Notebook on a helical minibinder for a SunI-like PH domain

The feature that stands out on this target is a phenylalanine on a loop, a large greasy ring at the edge of a strand that also carries an arginine. The target is the Sublancin immunity protein SunI-like PH domain-containing protein from Bacillaceae, and the sequence used may be one domain of it. Every structure and every binding outcome below was computed, and none was measured at the bench.

Target sequence: MFEVRVKHTGRTIKIRWQFFKVDIPAEDILDIYQDETYGGGPADAVRIGFPSATTDRIVMKTTKETYILFTTSPATILATLRK

Starting binder, 79 residues: GRPLTKEERKRRQLTFDLLLVFKNTKKGAKEEGHKEGVEKLDKMIEYAEKMRATDDKKKQKRYMEKILKFHAQLHKLAQ

Structure prediction before any mutation:
Amino acid sequence: MFEVRVKHTGRTIKIRWQFFKVDIPAEDILDIYQDETYGGGPADAVRIGFPSATTDRIVMKTTKETYILFTTSPATILATLRK
Amino acid sequence: GRPLTKEERKRRQLTFDLLLVFKNTKKGAKEEGHKEGVEKLDKMIEYAEKMRATDDKKKQKRYMEKILKFHAQLHKLAQ
């Protein structure tokens, strides 16, 4: 519906949400974790999805960018990202 | 001043995240030449800024409802 869409296809992670599209080589991923503290990430991180009081934040650090994904289904997103 | 409560920090972080997400999404819509998407995102940014600028919880709620309405319209355009 309004959720971030993530696919792990071959060696590529594809992230889609509204007009946002990014394809990330899986080899570029340095770290993936769920941030439950609401302490925020870097101000220059690329934020994707619709933030709300009930969404969880998944941080994905890559060699080029840090991404913050807002989702109500963090376990599903994490499982997909970590394939 | 005094330290912010956990609830106050969450609210400020939410408003900051909304503005950044909407501005980044607008950049994507511009790159695709999607003028109606840009118009909806401009409205969402306007209301997010108004929401950020007021301490009136009743107004904040009304502005969030406006954002959600335009977001639903934007979602249809992005399908």
């Amino acid at each position: 519906m309004f959720e971030v869409r993530v696919k792990h296809t071959g060696r590529t992670i594809k992230i889609r949400w509204q007009f946002f599209k990014v394809d990330i080589p899986a080899e570029d991923i340095l770290d993936i974790y769920q941030d439950e503290t609401y302490g925020g990430g870097p101000a220059d991180a690329v934020r994707i999805g619709f933030p709300s009081a009930t969404t969880d934040r998944i941080v994905m650090k890559t060699t080029k960018e840090t991404y913050i994904l807002f989702t109500t289904s963090p376990a599903t997103i994490l499982a997909t990202l970590r394939k | 001043g005094r330290p912010l409560t956990k609830e106050e920090r969450k609210r400020r972080q939410l408003t900051f995240d909304l503005l950044l997400v909407f501005k980044n999404t607008k950049k994507g819509a511009k790159e695709e030449g999607h003028k109606e998407g840009v118009e909806k995102l401009d409205k969402m940014i306007e209301y997010a800024e108004k929401m950020r600028a007021t301490d009136d919880k009743k107004k904040q709620k009304r502005y969030m409802e406006k954002i959600l309405k335009f977001h639903a319209q934007l979602h249809k355009l992005a399908q």

That phenylalanine is the target's F50. In the starting model the binder covered it from two helices, with L18 and F22 on helix 1 and M64, I67, L68 and H71 on helix 3. Next to it, the target's R47 lay on a strand with W17, I48 and F70 nearby, and the binder's D17 formed salt bridges to R47 and R57. At the other end of the site, the target's F19 was covered by the binder's T25, A29, H34, L74 and A78. The site was therefore mostly greasy, with positive charge set into it. All edits were made in the binder, and each round was compared with the current lead, which at first was the starting design.

The first round made two edits on helix 1, D to R at position 17 and V to D at position 21. Following these edits, the binder–target complex showed severely impaired predicted binding. D17 had paired with the target's R47 and R57 and touched P51 and F70, while V21 had rested against W17, R47 and F70. Neither replacement could be placed with confidence. The likely reason is charge: an arginine at 17 would repel the target's arginines, and an aspartate at 21 would put a charge among greasy side chains. The two effects were not separated. The starting design stayed the current lead.

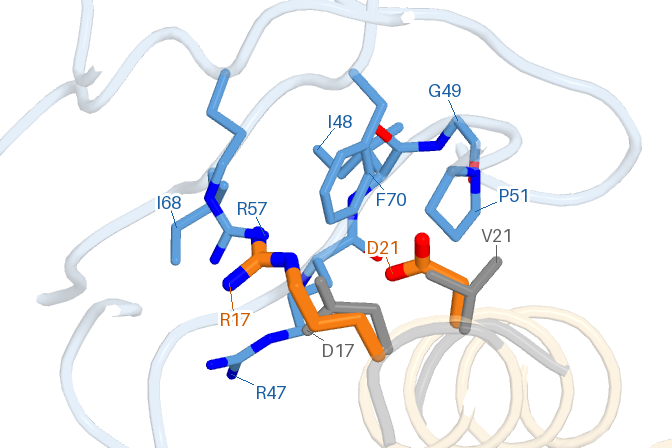
D17R and V21D, with the variant laid onto the earlier design's pose: old side chains in gray, new ones in orange, and the target's R47, I48, G49, P51, R57, I68 and F70 in blue. Each close-up shows one of several predicted models, with close polar atoms joined by dashes; the text goes by what most predictions agree on, which may be fewer bonds.

The second round paired F to Y at position 16, on helix 1, with A to I at position 72, on helix 3. The likely effect of the pair was that predicted binding got neither stronger nor weaker. F16 had sat against the target's A43, and Y16 instead formed a hydrogen bond to the backbone of A43. A72 had made only marginal contact with the target's F2, which I72 covered more fully. Tyrosine keeps the aromatic ring of phenylalanine, which may be why the exchange was tolerated. The current lead did not change.

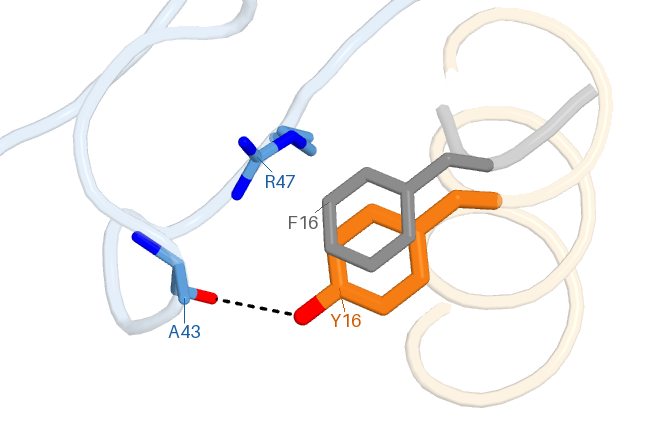
F16Y, with the target's A43 and R47.

The third round returned to position 17 with a single edit, D to V. In the model's prediction, D to V at position 17 weakened binding to the target. The aspartate's salt bridges to the target's R47 and R57 had no replacement, and V17 itself was not confidently positioned. Valine is uncharged, so it cannot answer an arginine, which probably explains the loss. The starting design was kept.

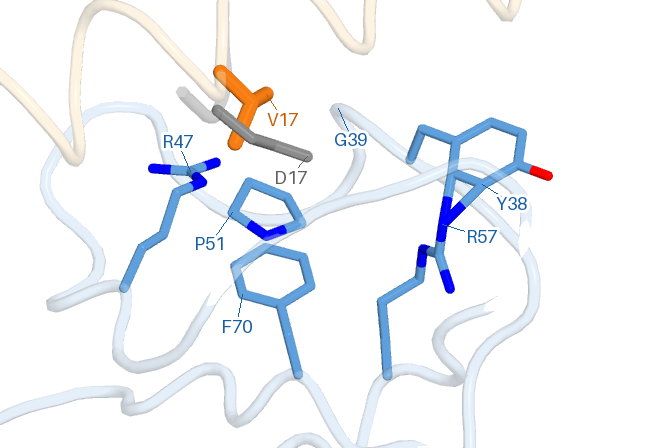
D17V, with the target's Y38, G39, R47, P51, R57 and F70.

The fourth round made two edits on helix 1, F to E at position 16 and L to S at position 20. Our model estimated that the pair boosted binding. E16 gave up the contact with the target's A43 and settled on nothing in particular. S20 still touched R47, as L20 had. Elsewhere, the binder's V21 now reached the target's I48, and the side chain of N24 formed a hydrogen bond to the backbone of R47. A small polar serine may suit the space beside a charged arginine better than a greasy leucine, but this round alone could not say which edit mattered. The double variant became the current lead.

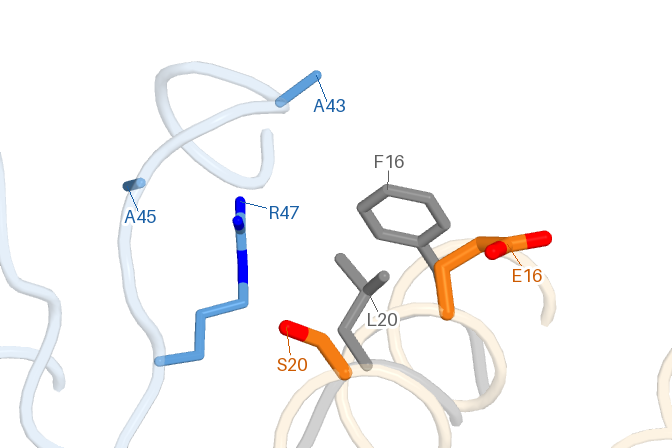
F16E and L20S, with the target's A43, A45 and R47.

The fifth round put the original residue back at one of those positions, E to F at position 16, and kept S20. The model suggested that this edit left affinity for the target higher than before. Where E16 had no lasting partner, F16 lay against the target's A43 and R47. A glutamate could in principle attract an arginine, but none of that appeared in the contacts, and the ring's greasy surface probably served better. This round also clarified the one before. The new lead differed from the starting design only by L to S at position 20, and it was predicted to bind better, so the serine was favorable by itself. This version was carried forward.

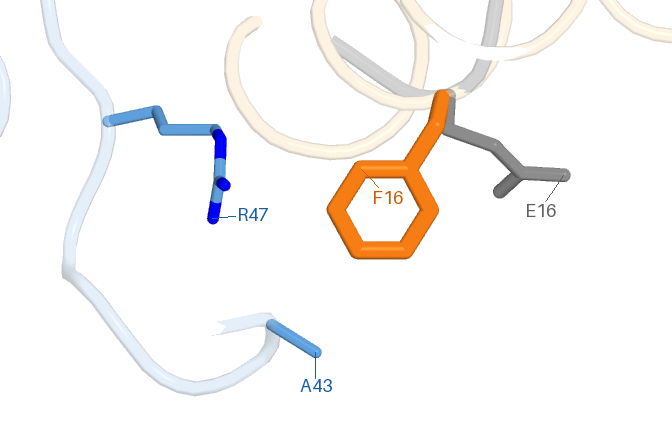
E16F, with the target's A43 and R47.

The sixth round changed two positions near the target's F19, T to V at position 25 on helix 1 and L to V at position 74 on helix 3. Following these edits, the complex showed improved predicted binding. T25 had touched F19 alone, while V25 touched both F19 and W17. V74 kept the contacts L74 had made with Q18 and F19. The backbone of the binder's H71 also gained a hydrogen bond to Q18. Valine is greasier than threonine, which fits a place between two aromatic rings, but the edits were never tested apart and the credit stays shared. Both were kept in the new current lead.

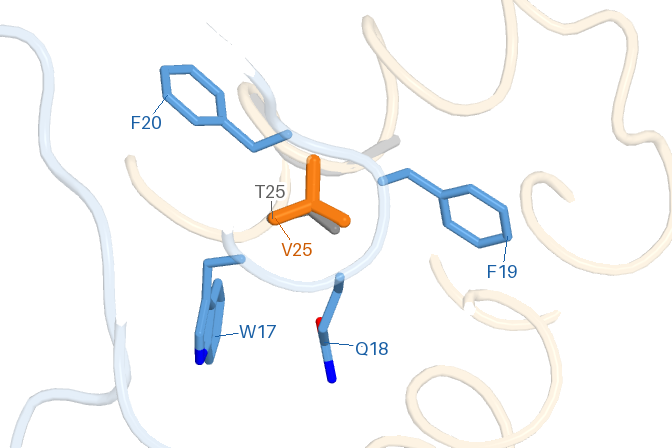
T25V, with the target's W17, Q18, F19 and F20.

The seventh round made one edit near the end of helix 1, E to D at position 32. Its likely effect was that predicted binding got neither stronger nor weaker. E32 had leaned on the target's F19, and the shorter D32 formed a salt bridge with K21 instead. One modest contact seems to have been traded for another, with the negative charge kept. The current lead stayed as it was.

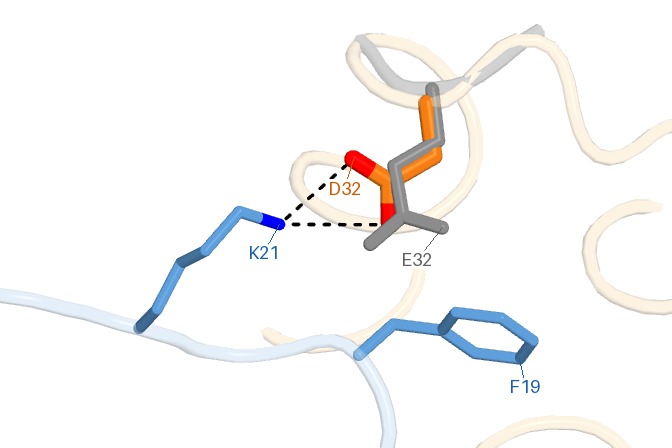
E32D, with the target's F19 and K21.

The eighth round combined K to A at position 10 with K to H at position 23, both on helix 1. The pair left predicted binding to the target unchanged. K10 had rested on the target's Y38, and A10 was too short to keep a stable contact. Position 23 had no regular partner before or after. The contact with Y38 therefore appears to have been worth little. Neither edit was carried forward.

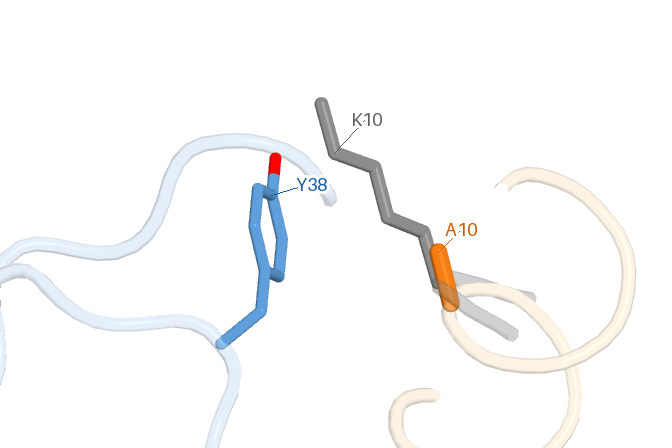
K10A, with the target's Y38.

The ninth round made one edit on helix 2, L to F at position 41. Our model estimated that it sharply diminished binding. This was not obvious from the contacts, because F41 pressed against the target's F19, where L41 had only grazed it, and Q13 and M64 picked up contacts with Y38 and F50. On the other side, V74 lost its contact with F19, and H71 lost its backbone hydrogen bond to Q18. The larger ring may have crowded V74 away from F19, but the listed contacts do not fully account for so large a drop. The current lead was kept.

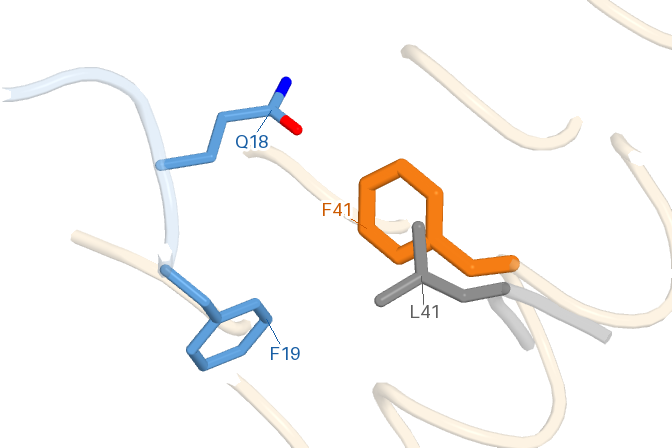
L41F, with the target's Q18 and F19.

The tenth round edited neighbors on helix 1, Q to M at position 13 and L to V at position 14. The model suggested that the pair left affinity for the target lower than before. Q13 had touched the target's G40, and M13 moved to Y38. L14 had covered P51, which the smaller V14 hardly reached. D17 gained a salt bridge with R57, yet that did not make up the difference. Lost greasy cover over P51 is a plausible cause, though the two edits were not separated. The current lead stood.

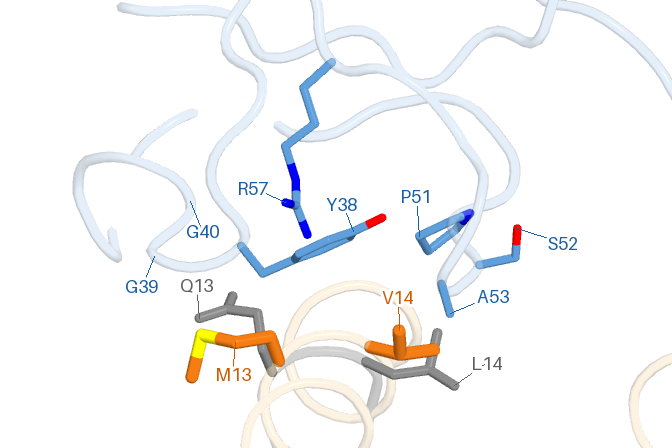
Q13M and L14V, with the target's Y38, G39, G40, P51, S52, A53 and R57.

The eleventh round repeated E to D at position 32 and added E to Q at position 65, on helix 3. Following these edits, the complex showed unchanged predicted binding. D32 again exchanged the contact with the target's F19 for a salt bridge with K21. Position 65 had no steady contact in either form, so losing its charge probably had little to act on. The current lead was not replaced.

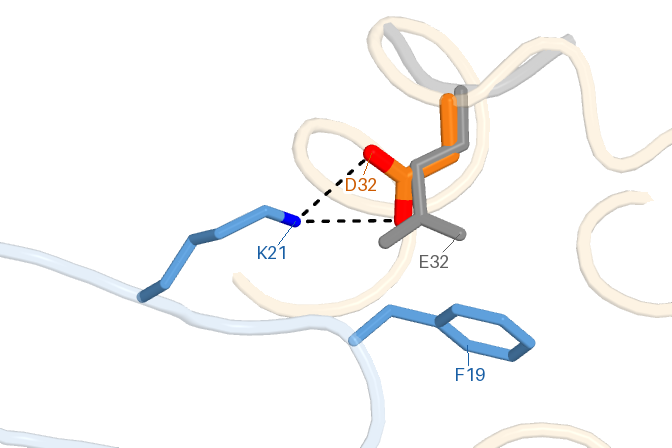
E32D, in the variant that also carried E65Q, with the target's F19 and K21.

The twelfth round made one edit on helix 3, H to D at position 71. Its likely effect was that predicted binding got neither stronger nor weaker. H71 had touched the target's F2, W17 and F50 and had hydrogen bonds to Q18 from both side chain and backbone. D71 kept a hydrogen bond to Q18 and the contact with F50. Nearby, H75 picked up W17 and Q18, while V21 and V25 lost W17 and E32 lost F19. Gains and losses seem to have roughly balanced, with a polar group still facing Q18. The histidine stayed in the current lead.

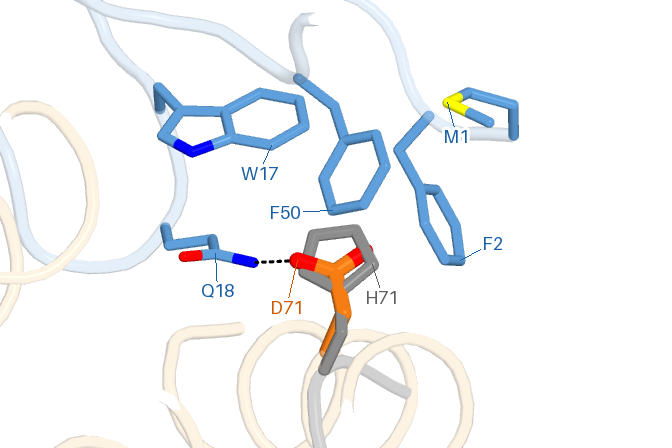
H71D, with the target's M1, F2, W17, Q18 and F50.

The thirteenth round returned to position 20 with S to K. In the model's prediction, this edit left binding to the target unchanged. Both S20 and K20 lay against the target's R47. Lysine shares arginine's positive charge, so some repulsion might have been expected, but its long, flexible chain may have kept the charges apart. Serine remained in the current lead.

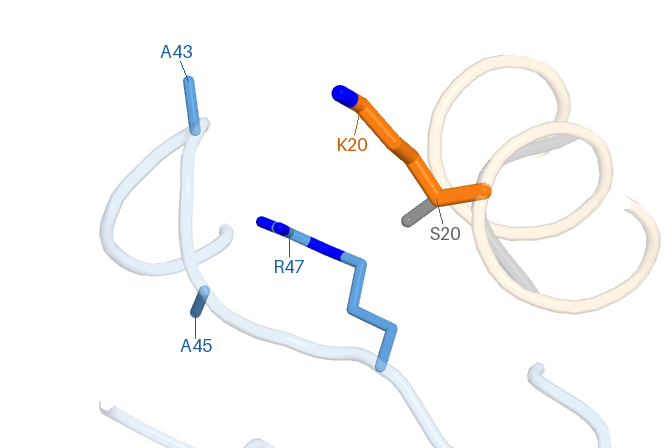
S20K, with the target's A43, A45 and R47.

The fourteenth round paired two edits on helix 1, R to K at position 12 and K to H at position 23. Our model estimated that they did not change binding. Neither position had a regular target contact before or after, which fits the flat result. The backbone hydrogen bond from H71 to the target's Q18 disappeared here, as it had with D71, and again without a predicted cost. The current lead was unchanged.

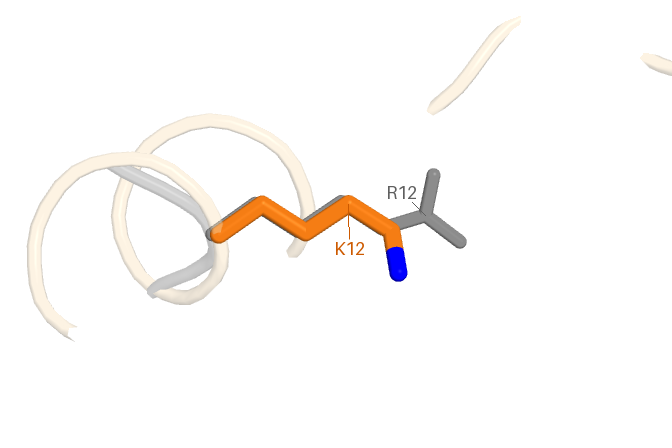
R12K, with no target residue close enough to be drawn.

The fifteenth round made one edit on each side of the target's F50, L to Q at position 18 on helix 1 and L to A at position 68 on helix 3. The model suggested that the pair left affinity for the target lower than before. L18 had covered F50 and P51, and Q18 of the binder kept only P51. L68 had covered M1 and F50, and A68 held neither steadily. F50 thus lost greasy cover from both helices, the probable reason for the drop, though the share of each edit is unknown. Both leucines were retained.

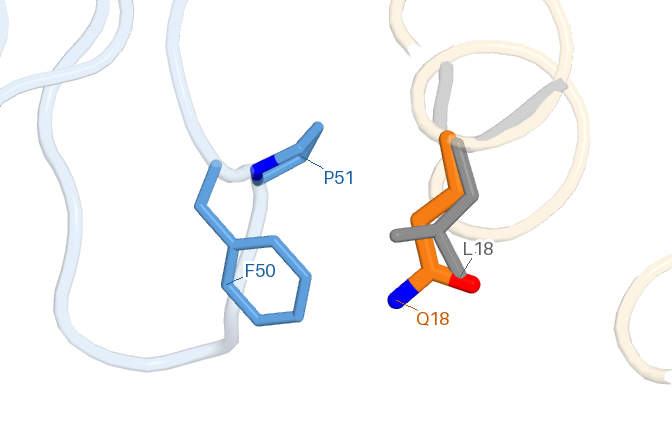
L18Q, with the target's F50 and P51.

The sixteenth round made one edit in the middle of helix 1, V to L at position 21. Following this edit, the complex showed impaired predicted binding. V21 had touched the target's W17, R47, I48 and F70. L21 kept W17 and R47 and gained P51, but lost I48 and F70. Both residues are greasy, so size is the likelier issue, with the longer leucine fitting less well between the strands' side chains. V21 stayed.

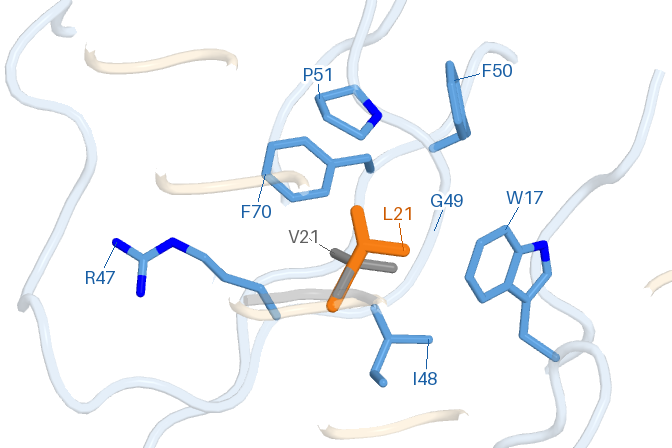
V21L, with the target's W17, R47, I48, G49, F50, P51 and F70.

No later edit displaced the lead from the sixth round, so that was the overall best. It differs from the starting design by L20S, T25V and L74V, and it was predicted to bind far better than that design, with a confidently modelled interface.

Best design: GRPLTKEERKRRQLTFDLLSVFKNVKKGAKEEGHKEGVEKLDKMIEYAEKMRATDDKKKQKRYMEKILKFHAQVHKLAQ

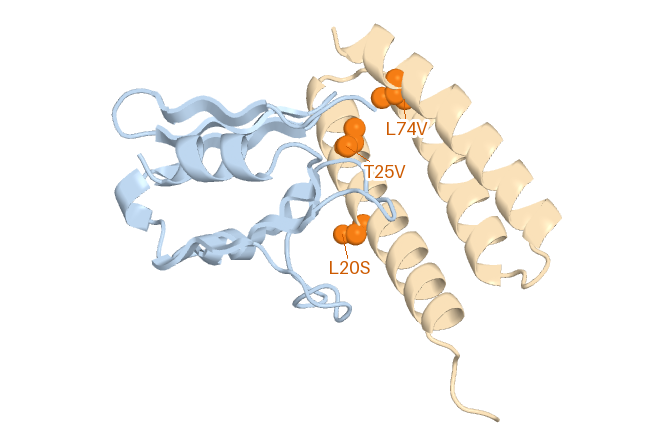
The whole final complex, with the target in pale blue, the binder in pale orange, and the side chains that differ from the start as orange spheres.

Taken together, the predictions favor a binder that lays greasy side chains over this target's aromatic residues and places one negative charge among them. The clearest requirement was an aspartate at position 17, facing the target's R47; valine there was predicted to weaken binding, and arginine did badly in a pair. Position 21 favored a valine, compact enough to reach W17, I48 and F70, over the longer leucine. Position 16 favored an aromatic ring near A43 over glutamate, and tyrosine appeared as good as phenylalanine. Position 20, beside R47, favored serine over leucine and also accepted lysine.

Other lessons are less certain because edits came together. Leucines at 18 and 68 appear to be worth keeping over F50, and leucine at 14 over P51. Valines at 25 and 74 were favorable as a pair near W17, Q18 and F19. Position 71 accepted histidine or aspartate, both able to hydrogen-bond to Q18. Changes at 10, 12, 23, 32 and 65 made little predicted difference in the combinations tried. The predictions advise against losing the negative charge at 17, thinning the greasy cover over F50, or adding bulk at 41, where a new contact with F19 came with a much weaker predicted complex.